Side-chain requirements for a minibinder against a FliG domain protein

A surface that mixes hydrocarbon with charge poses a double problem for a binder, which must cover the nonpolar groups without depriving the charged ones of water or a partner. The site considered here, on the flagellar motor switch protein FliG C-terminal domain-containing protein from Piscirickettsiaceae, was of this kind. It was largely helical, with leucines, valines and methionines lying among arginines, lysines and an aspartate. Every structure and effect described below was computed by comparing predicted interfaces, and none was measured.

The target sequence was: MDITAKRDHDGQYILEMGPVFFELPLESLELLHKLVGERLGGQASADMDGLNKKLNAYRALASKLVSMDDRVLQKLATEVTPEQLVTMVRLADGERLFHKVIRNLSRQNGQQFQQDYHDLNKITVHQASLYMEQAVPMIRQAAQEQKALMGQG

The starting binder, of 86 residues, was: NEEIKAALRAIIAELDRQIAEVLRDIVLYGPGDPKLMKALLARLDELVAQSLFFRKALHGIENAEVKKEVQDIVRDWTGKNIDEPD

Predicted structure:
């Protein structure tokens, strides 16, 4: 359950807890914070566990991209966003995908990718899962293109 | 499975609404009334348990779908399962 708060013009806090809105004074907000911490930790943990399991599947996918045909990878790299590309590379085991991506980019695009990789050094678990979810359709299309290349022999 | 996931999301949303209302009642009316506080905390714990059950069910379905999608992609281009060596 997402909980957000903003202070109104009277010094009260307006809370959104899931679909519910209400005002609370500061002392009641402190009690609410304690209750959420003591009794709702399991929900946050279950949601994080679900997200981490999803991300583990995506890590395995990213690690397999090392074996993709270079021409197909070149096209995939142009179709995804910088955030998506950096996420794939950061999720992959070791440094092999990083070097594969670099050798399959122009000098200019390789320099840009390296800058993006450096700049995007704080991708959260939630962001990584989202970026990979967005990238999967393009990865699926790339896999189909690689399969078609191998079948045309 | 899309219909099942939509139903689970609706159940979770309703439980979250009831949890928020119970939390509001605890904070506003629980101090100074130990019998009411005890009843509201028991209701909160029941709602939290139900929410956990349905959240885990939804995540299980979603994670199984992602795992299958990833496996299908890797099998399409390599002829191997995702956990096999190259």
């Amino acid at each position: 359950m997402d909980i957000t708060a903003k202070r109104d013009h009277d010094g009260q806090y307006i809370l959104e807890m899931g679909p519910v809105f209400f005002e609370l004074p500061l002392e009641s907000l402190e009690l609410l914070h304690k209750l959420v911490g003591e009794r709702l930790g399991g929900q946050a943990s279950a949601d994080m566990d679900g997200l981490n399991k999803k991300l583990n599947a995506y890590r395995a996918l990213a690690s397999k991209l090392v074996s993709m045909d270079d021409r197909v990878l070149q096209k995939l790299a142009t179709e995804v966003t910088p955030e998506q590309l950096v996420t794939m590379v950061r999720l992959a085991d070791g440094e092999r995908l990083f070097h594969k991506v670099i050798r399959n980019l122009s000098r200019q695009n390789g320099q840009q990718f390296q800058q993006d990789y450096h700049d995007l050094n704080k991708i959260t678990v939630h962001q990584a899962s989202l970026y990979m979810e967005q990238a999967v359709p393009m990865i699926r299309q790339a896999a189909q293109e690689q399969k078609a290349l191998m079948g045309q022999g | 499975n899309e219909e099942i996931k939509a139903a689970l999301r609706a159940i979770i949303a309703e439980l979250d609404r009831q949890i928020a209302e119970v939390l509001r009642d605890i904070v506003l009316y629980g101090p100074g009334d130990p019998k009411l506080m005890k009843a509201l905390l028991a209701r909160l714990d029941e709602l939290v348990a139900q929410s956990l059950f349905f959240r885990k069910a939804l995540h299980g379905i979603e994670n199984a779908e992602v795992k299958k999608e990833v496996q299908d992609i890797v099998r399409d281009w390599t002829g191997k399962n995702i956990d096999e060596p190259d």

The binder's first helix lay against a nonpolar patch that included target Met17, Leu32 and Leu35. Its second helix ran past target Arg39, Gln43 and Asp47 toward Leu61, Arg140 and Lys147, and ended in a loop near target Lys64. Each step made one edit to the binder and was compared with the baseline, meaning the best design up to that point.

The first step, Ile82Val, left computed binding essentially unchanged. In the terminal loop, isoleucine had rested on target Ala60, whereas the shorter valine found no steady partner. The salt bridge from binder Asp86 to target Lys64 also disappeared, while binder Trp77 gained contact with target Ile139. The loop's contacts seemed dispensable, and the baseline was kept.

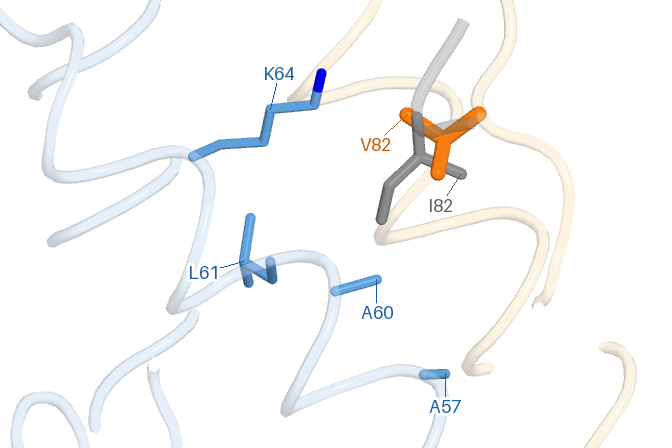
Ile82Val near target Ala57, Ala60, Leu61 and Lys64, with the old side chain in gray, the new one in orange and target residues in blue. The close-ups each come from a single predicted structure, whose polar contacts are dashed; only those that persist from model to model count as bonds in the text.

Pro85Asn, in the same loop, was neither favored nor disfavored by the calculation. The proline had only grazed target Lys64, and asparagine made no lasting contact. Binder Ile82 and Leu52 lost their packing on the target without evident cost, and the proline's rigidity appeared to matter little.

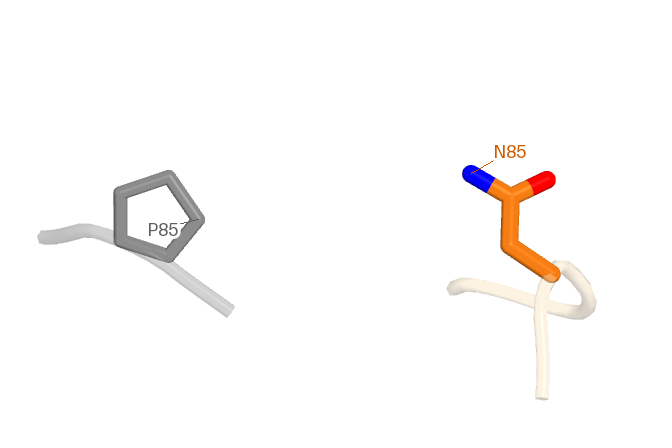
Pro85Asn, with the old binder laid onto the new pose and no target residue close enough to be drawn.

Asp76Trp was computed to be neutral as well. Late in the second helix, aspartate had formed a salt bridge with target Lys147, and the indole instead lay against that lysine and target Gln144. Packing along these long side chains may have replaced the charge pair, or the pair may have been worth little.

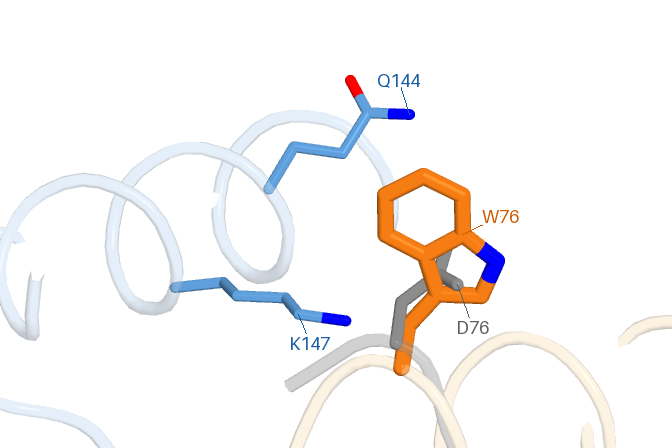
Asp76Trp beside target Gln144 and Lys147.

With Asn63Gln, computed binding stayed about where it was. Asparagine, on the second helix, had made a hydrogen bond to the backbone of target Gly50. Glutamine, longer by a methylene, gave up that bond and leaned on target Lys53, an apparently even exchange.

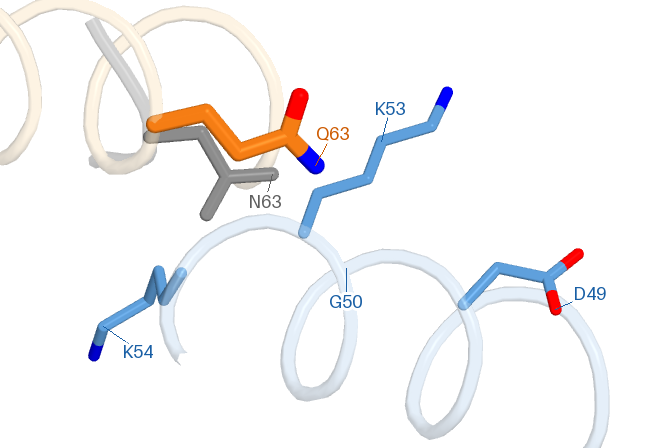
Asn63Gln with target Asp49, Gly50, Lys53 and Lys54.

Ile73Glu was strongly disfavored by the calculation. The isoleucine, also on the second helix, had packed against target Arg140, and with glutamate the complex could no longer be placed with confidence, so no new contacts could be read. Although an acid might seem a natural partner for arginine, target Leu61, Val136 and Ile139 also lay nearby. The likely explanation was that a carboxylate shed its water at great cost in this nonpolar setting. The starting design remained the baseline.

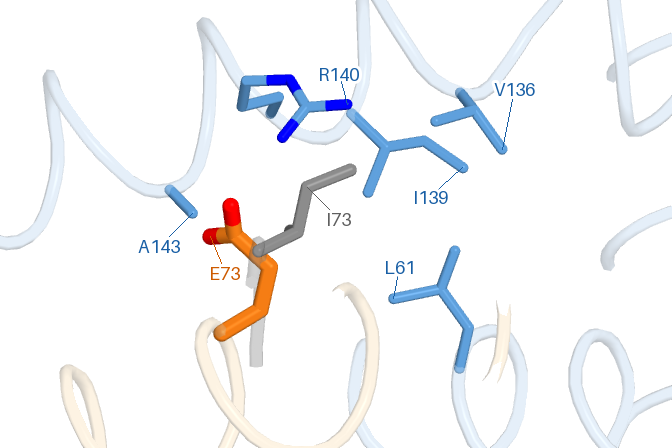
Ile73Glu among target Leu61, Val136, Ile139, Arg140 and Ala143.

Asp76Glu made no appreciable difference to computed binding. Glutamate kept the negative charge but only packed against target Lys147, without the salt bridge that aspartate had made. Since tryptophan had been tolerated too, this position seemed to require neither a charge pair nor a particular size.

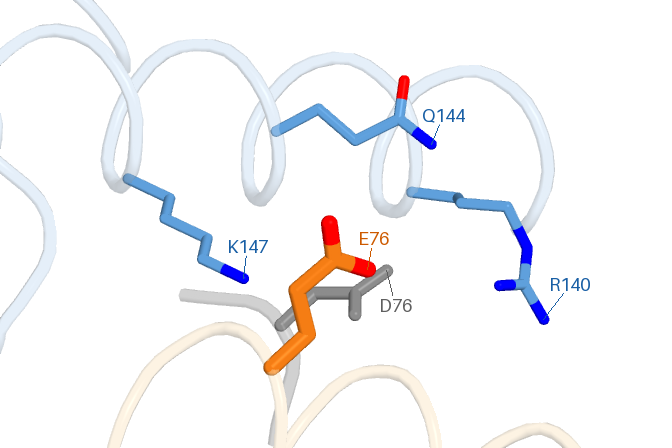
Asp76Glu with target Arg140, Gln144 and Lys147.

Computed binding went up with Leu52Val. Both side chains packed on target Gly42 and Gln43 from the second helix, and with valine the neighboring binder Ser51 also packed on Gln43. The leucine's contacts had vanished in the Pro85Asn, Asn63Gln and both Asp76 variants, which suggested a marginal fit. A shorter side chain may have let the helix sit more closely against the flat surface at the glycine. This design became the baseline.

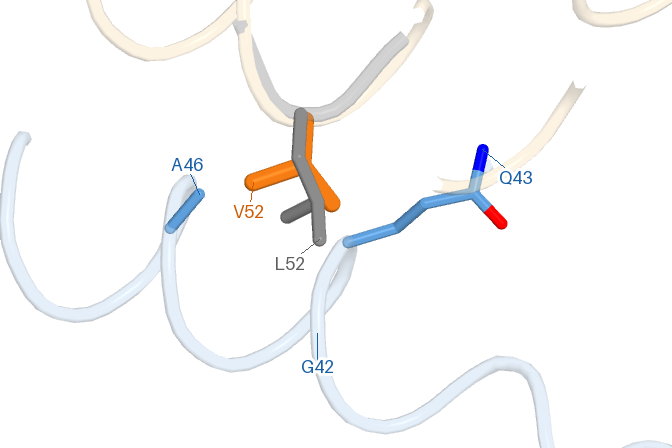
Leu52Val against target Gly42, Gln43 and Ala46.

On that background, Leu41Glu was computed to be neutral. Leucine, early in the second helix, had packed on target Arg39, and glutamate preserved the packing while adding a salt bridge. The arginine was already paired with binder Asp45, so another acid perhaps had little to offer.

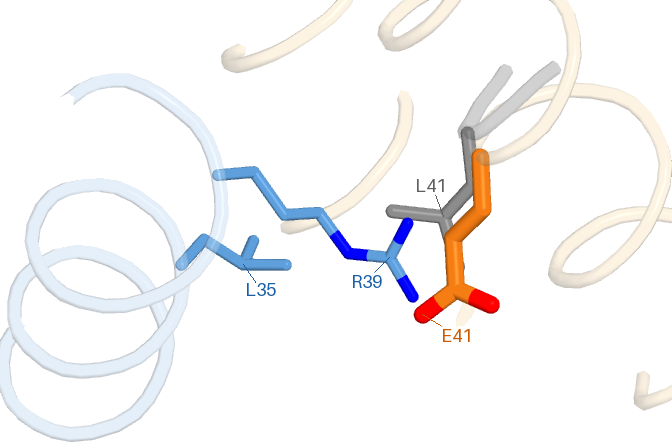
Leu41Glu beside target Leu35 and Arg39.

The calculation was indifferent to Arg24Pro, in the first helix. Arginine had lain on target Phe22, whereas proline touched target Ile3 and Met17, and binder Ala20 lost contact with target Val20. Proline lacks the amide hydrogen that a helix normally needs, but any resulting strain did not show in the outcome.

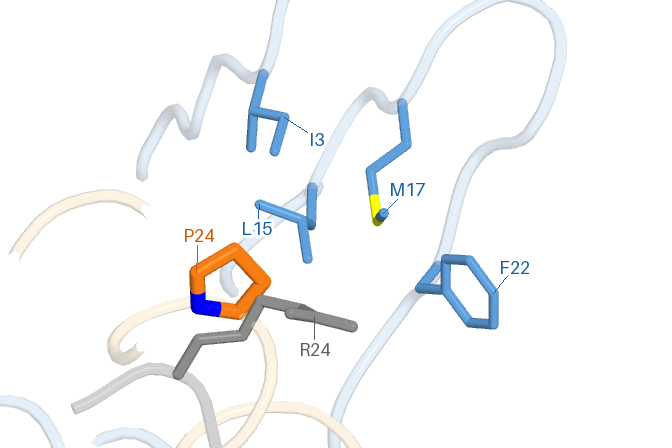
Arg24Pro with target Ile3, Leu15, Met17 and Phe22.

Pro31Leu, in the loop between the helices, moved computed binding neither up nor down. The proline had skimmed target Leu31, and the new leucine packed on both target Leu31 and Leu32. Binder Leu41 gained contact with target Leu35, but binder Ala20 and Val27 lost target Val20 and Leu24, respectively. Nonpolar packing thus appeared to be redistributed with no net gain.

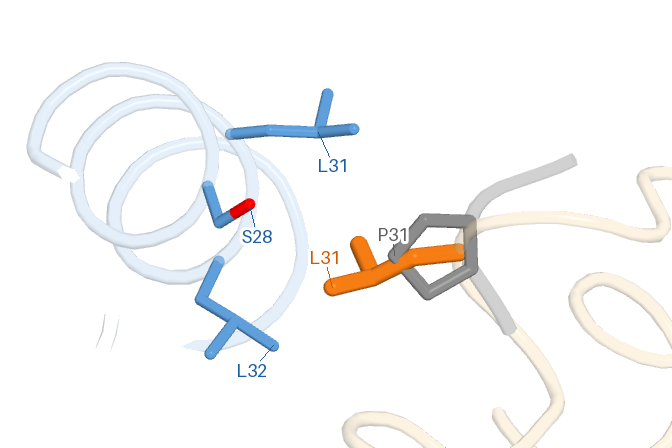
Pro31Leu near target Ser28, Leu31 and Leu32, with the old binder laid onto the new pose.

Trp77Ile was favored by the calculation. At the end of the second helix, tryptophan had spread over target Lys64, Leu65, Met68, Ala143 and Gln146. Isoleucine kept Met68 and Ala143, added target Ser67 and made a hydrogen bond to Gln146 involving the backbone. Nearby, binder Val74 now reached target Leu61, and binder Asp76 packed on target Ala143 and Lys147. The bulky indole had plausibly been holding the helix away from the surface. The edit joined Leu52Val in a new baseline.

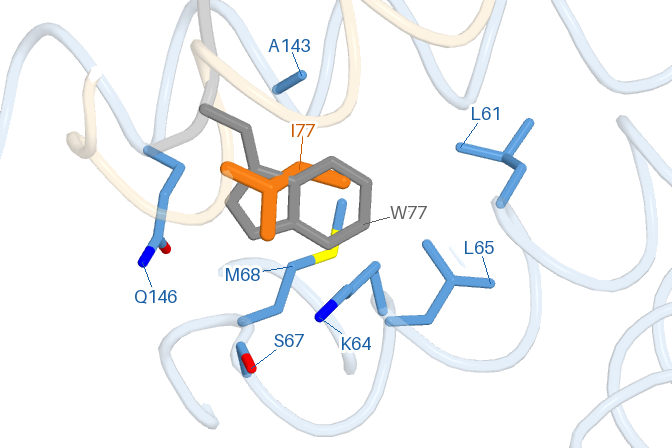
Trp77Ile among target Leu61, Lys64, Leu65, Ser67, Met68, Ala143 and Gln146.

Glu21Arg reversed a charge on the first helix with no clear effect on computed binding. Glutamate had only brushed target Val20, and arginine had no steady contact, as would be expected of a position facing mostly solvent.

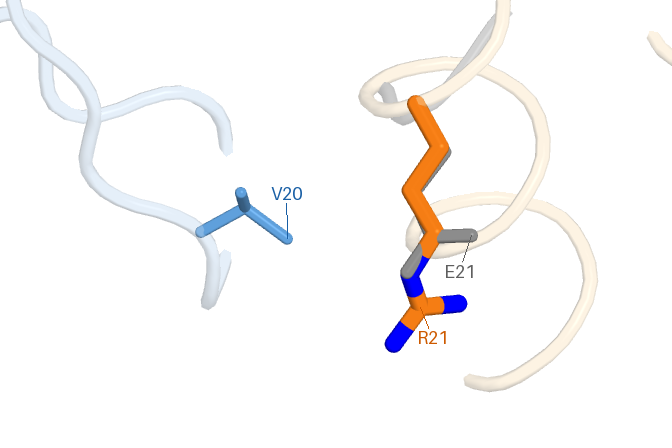
Glu21Arg near target Val20.

Leu28Ile was likewise computed to be neutral. The binder's leucine, at the end of the first helix, had been in faint contact with target Leu24, and its β-branched isomer did not hold that contact. There had probably been little to lose.

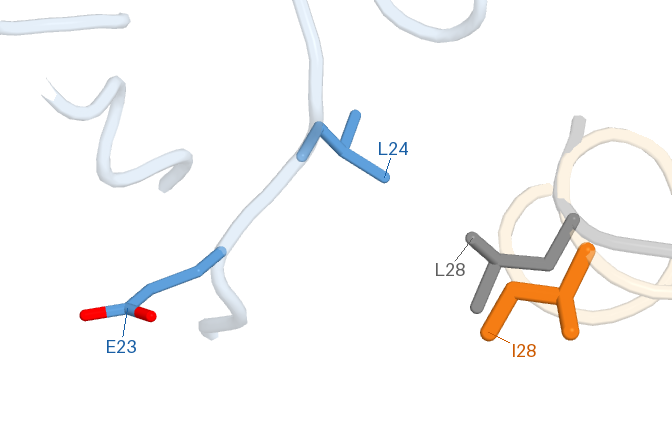
Leu28Ile beside target Glu23 and Leu24.

Computed binding went down sharply with Arg55Tyr. In the middle of the second helix, arginine had packed on target Gln43 and formed a salt bridge with target Asp47, and tyrosine retained only the packing. The first helix was also affected: binder Arg17, Ala20 and Ile26 lost target Pro19, Met17 and Leu35, respectively, although binder Leu23 and His59 picked up other nonpolar contacts. The charge pair may have helped to fix the register of the whole binder, but its loss could not be separated from the effect of a rigid ring. The baseline kept its arginine.

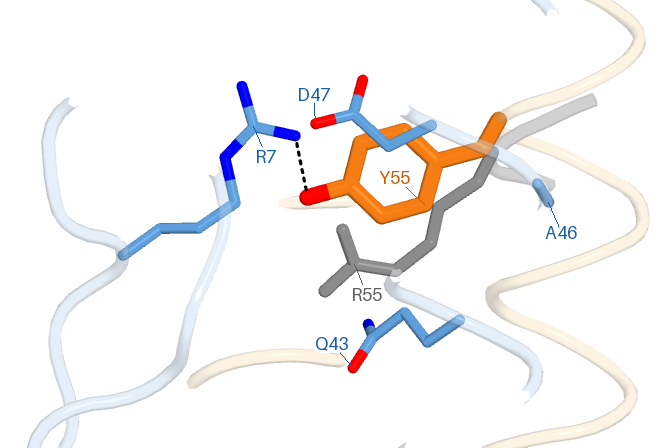
Arg55Tyr with target Arg7, Gln43, Ala46 and Asp47.

Glu62Ser left computed binding level. The glutamate, on the second helix, had been at the fringe of target Lys54 without forming a salt bridge, and serine made no steady contact. Opposite charges that were merely close evidently contributed little.

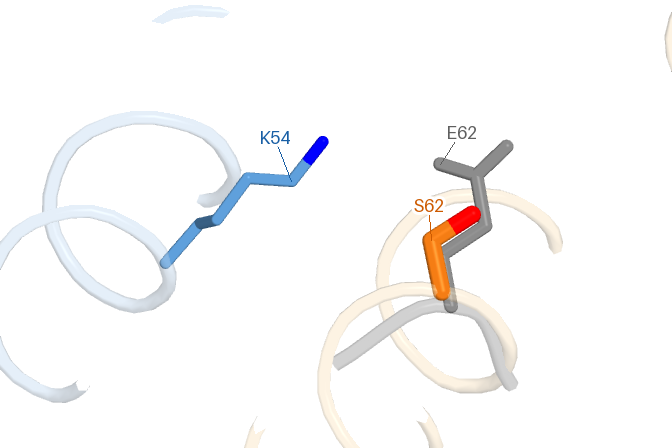
Glu62Ser near target Lys54.

Leu23Trp was computed to be unfavorable. From the first helix, leucine had packed on target Met17, Leu32 and Leu35. Tryptophan kept these and reached target Val36, and binder Asp16 gained a hydrogen bond to target Gln43. However, binder Ile26 lost target Leu35 and binder Val27 lost target Leu31. The larger ring seemed to have lifted its neighbors off a patch that leucine already filled well, and the edit was not retained.

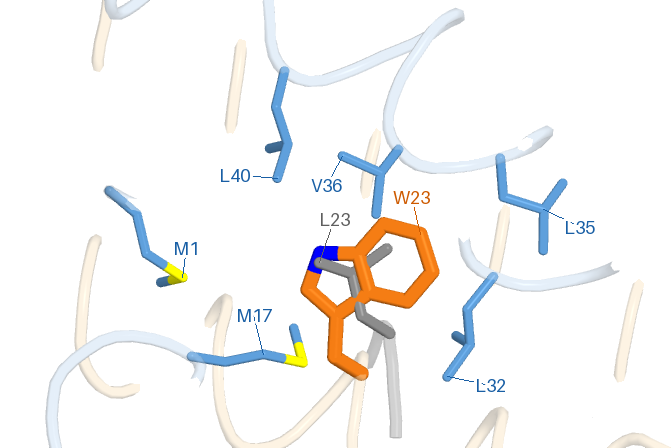
Leu23Trp among target Met1, Met17, Leu32, Leu35, Val36 and Leu40.

The calculation also disfavored Leu44Arg, on the second helix. Leucine had packed on target Arg39, and the new arginine did the same but brought its positive charge close to the target's. Binder Leu41 lost its contact with Arg39 as well. Repulsion between like charges was the most probable cause, and the baseline stood.

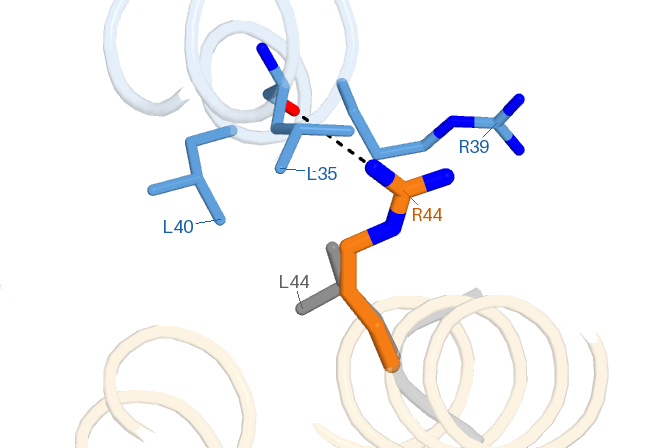
Leu44Arg beside target Leu35, Arg39 and Leu40.

Leu41Asp produced no real change in computed binding. In place of leucine's packing on target Arg39, aspartate formed a salt bridge and a backbone-mediated hydrogen bond with that residue. As with glutamate, the new attraction may only have offset the costs of desolvating an acid and removing a nonpolar side chain.

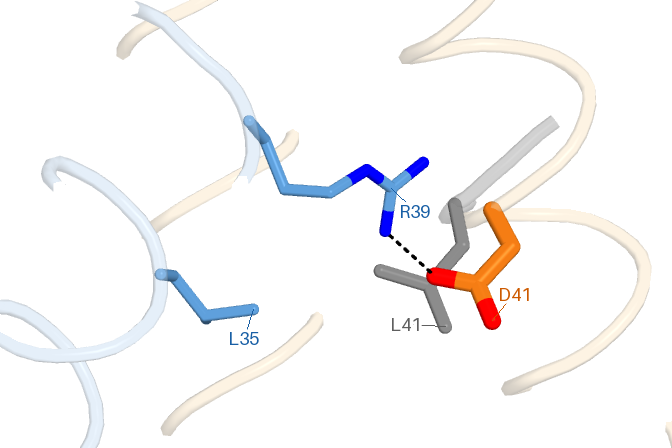
Leu41Asp with target Leu35 and Arg39.

The best design overall therefore carried Leu52Val and Trp77Ile. Its modelled interface was confident, and it was strongly favored by the calculation over the starting binder.

Its sequence was: NEEIKAALRAIIAELDRQIAEVLRDIVLYGPGDPKLMKALLARLDELVAQSVFFRKALHGIENAEVKKEVQDIVRDITGKNIDEPD

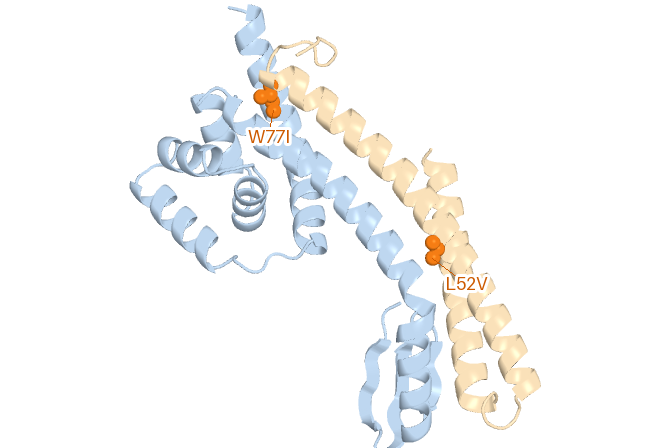
The whole final complex, with the target in pale blue, the binder in pale orange and the side chains that differ from the start as orange spheres.

Taken together, the predictions favored aliphatic side chains of modest size where the helices met the target closely. These were leucine at binder position 23 against target Met17, Leu32 and Leu35, valine at 52 against target Gly42 and Gln43, and isoleucine at 77 against target Met68 and Ala143. At each, the larger residue examined fared worse, possibly because it kept its neighbors from the surface. The predictions also favored isoleucine at 73, beside target Leu61 and Arg140, leucine at 44, against target Arg39, and arginine at 55, paired with target Asp47.

Binder positions 21, 24, 28, 31, 41, 62, 63, 76, 82 and 85 tolerated the replacements tried, and an added salt bridge or extra packing there brought no predicted gain. What the calculation advised against was an acid in the nonpolar surroundings of position 73, a positive charge at 44 next to target Arg39, a bulky indole at 23 or 77, and the exchange of the arginine at 55 for an uncharged aromatic ring.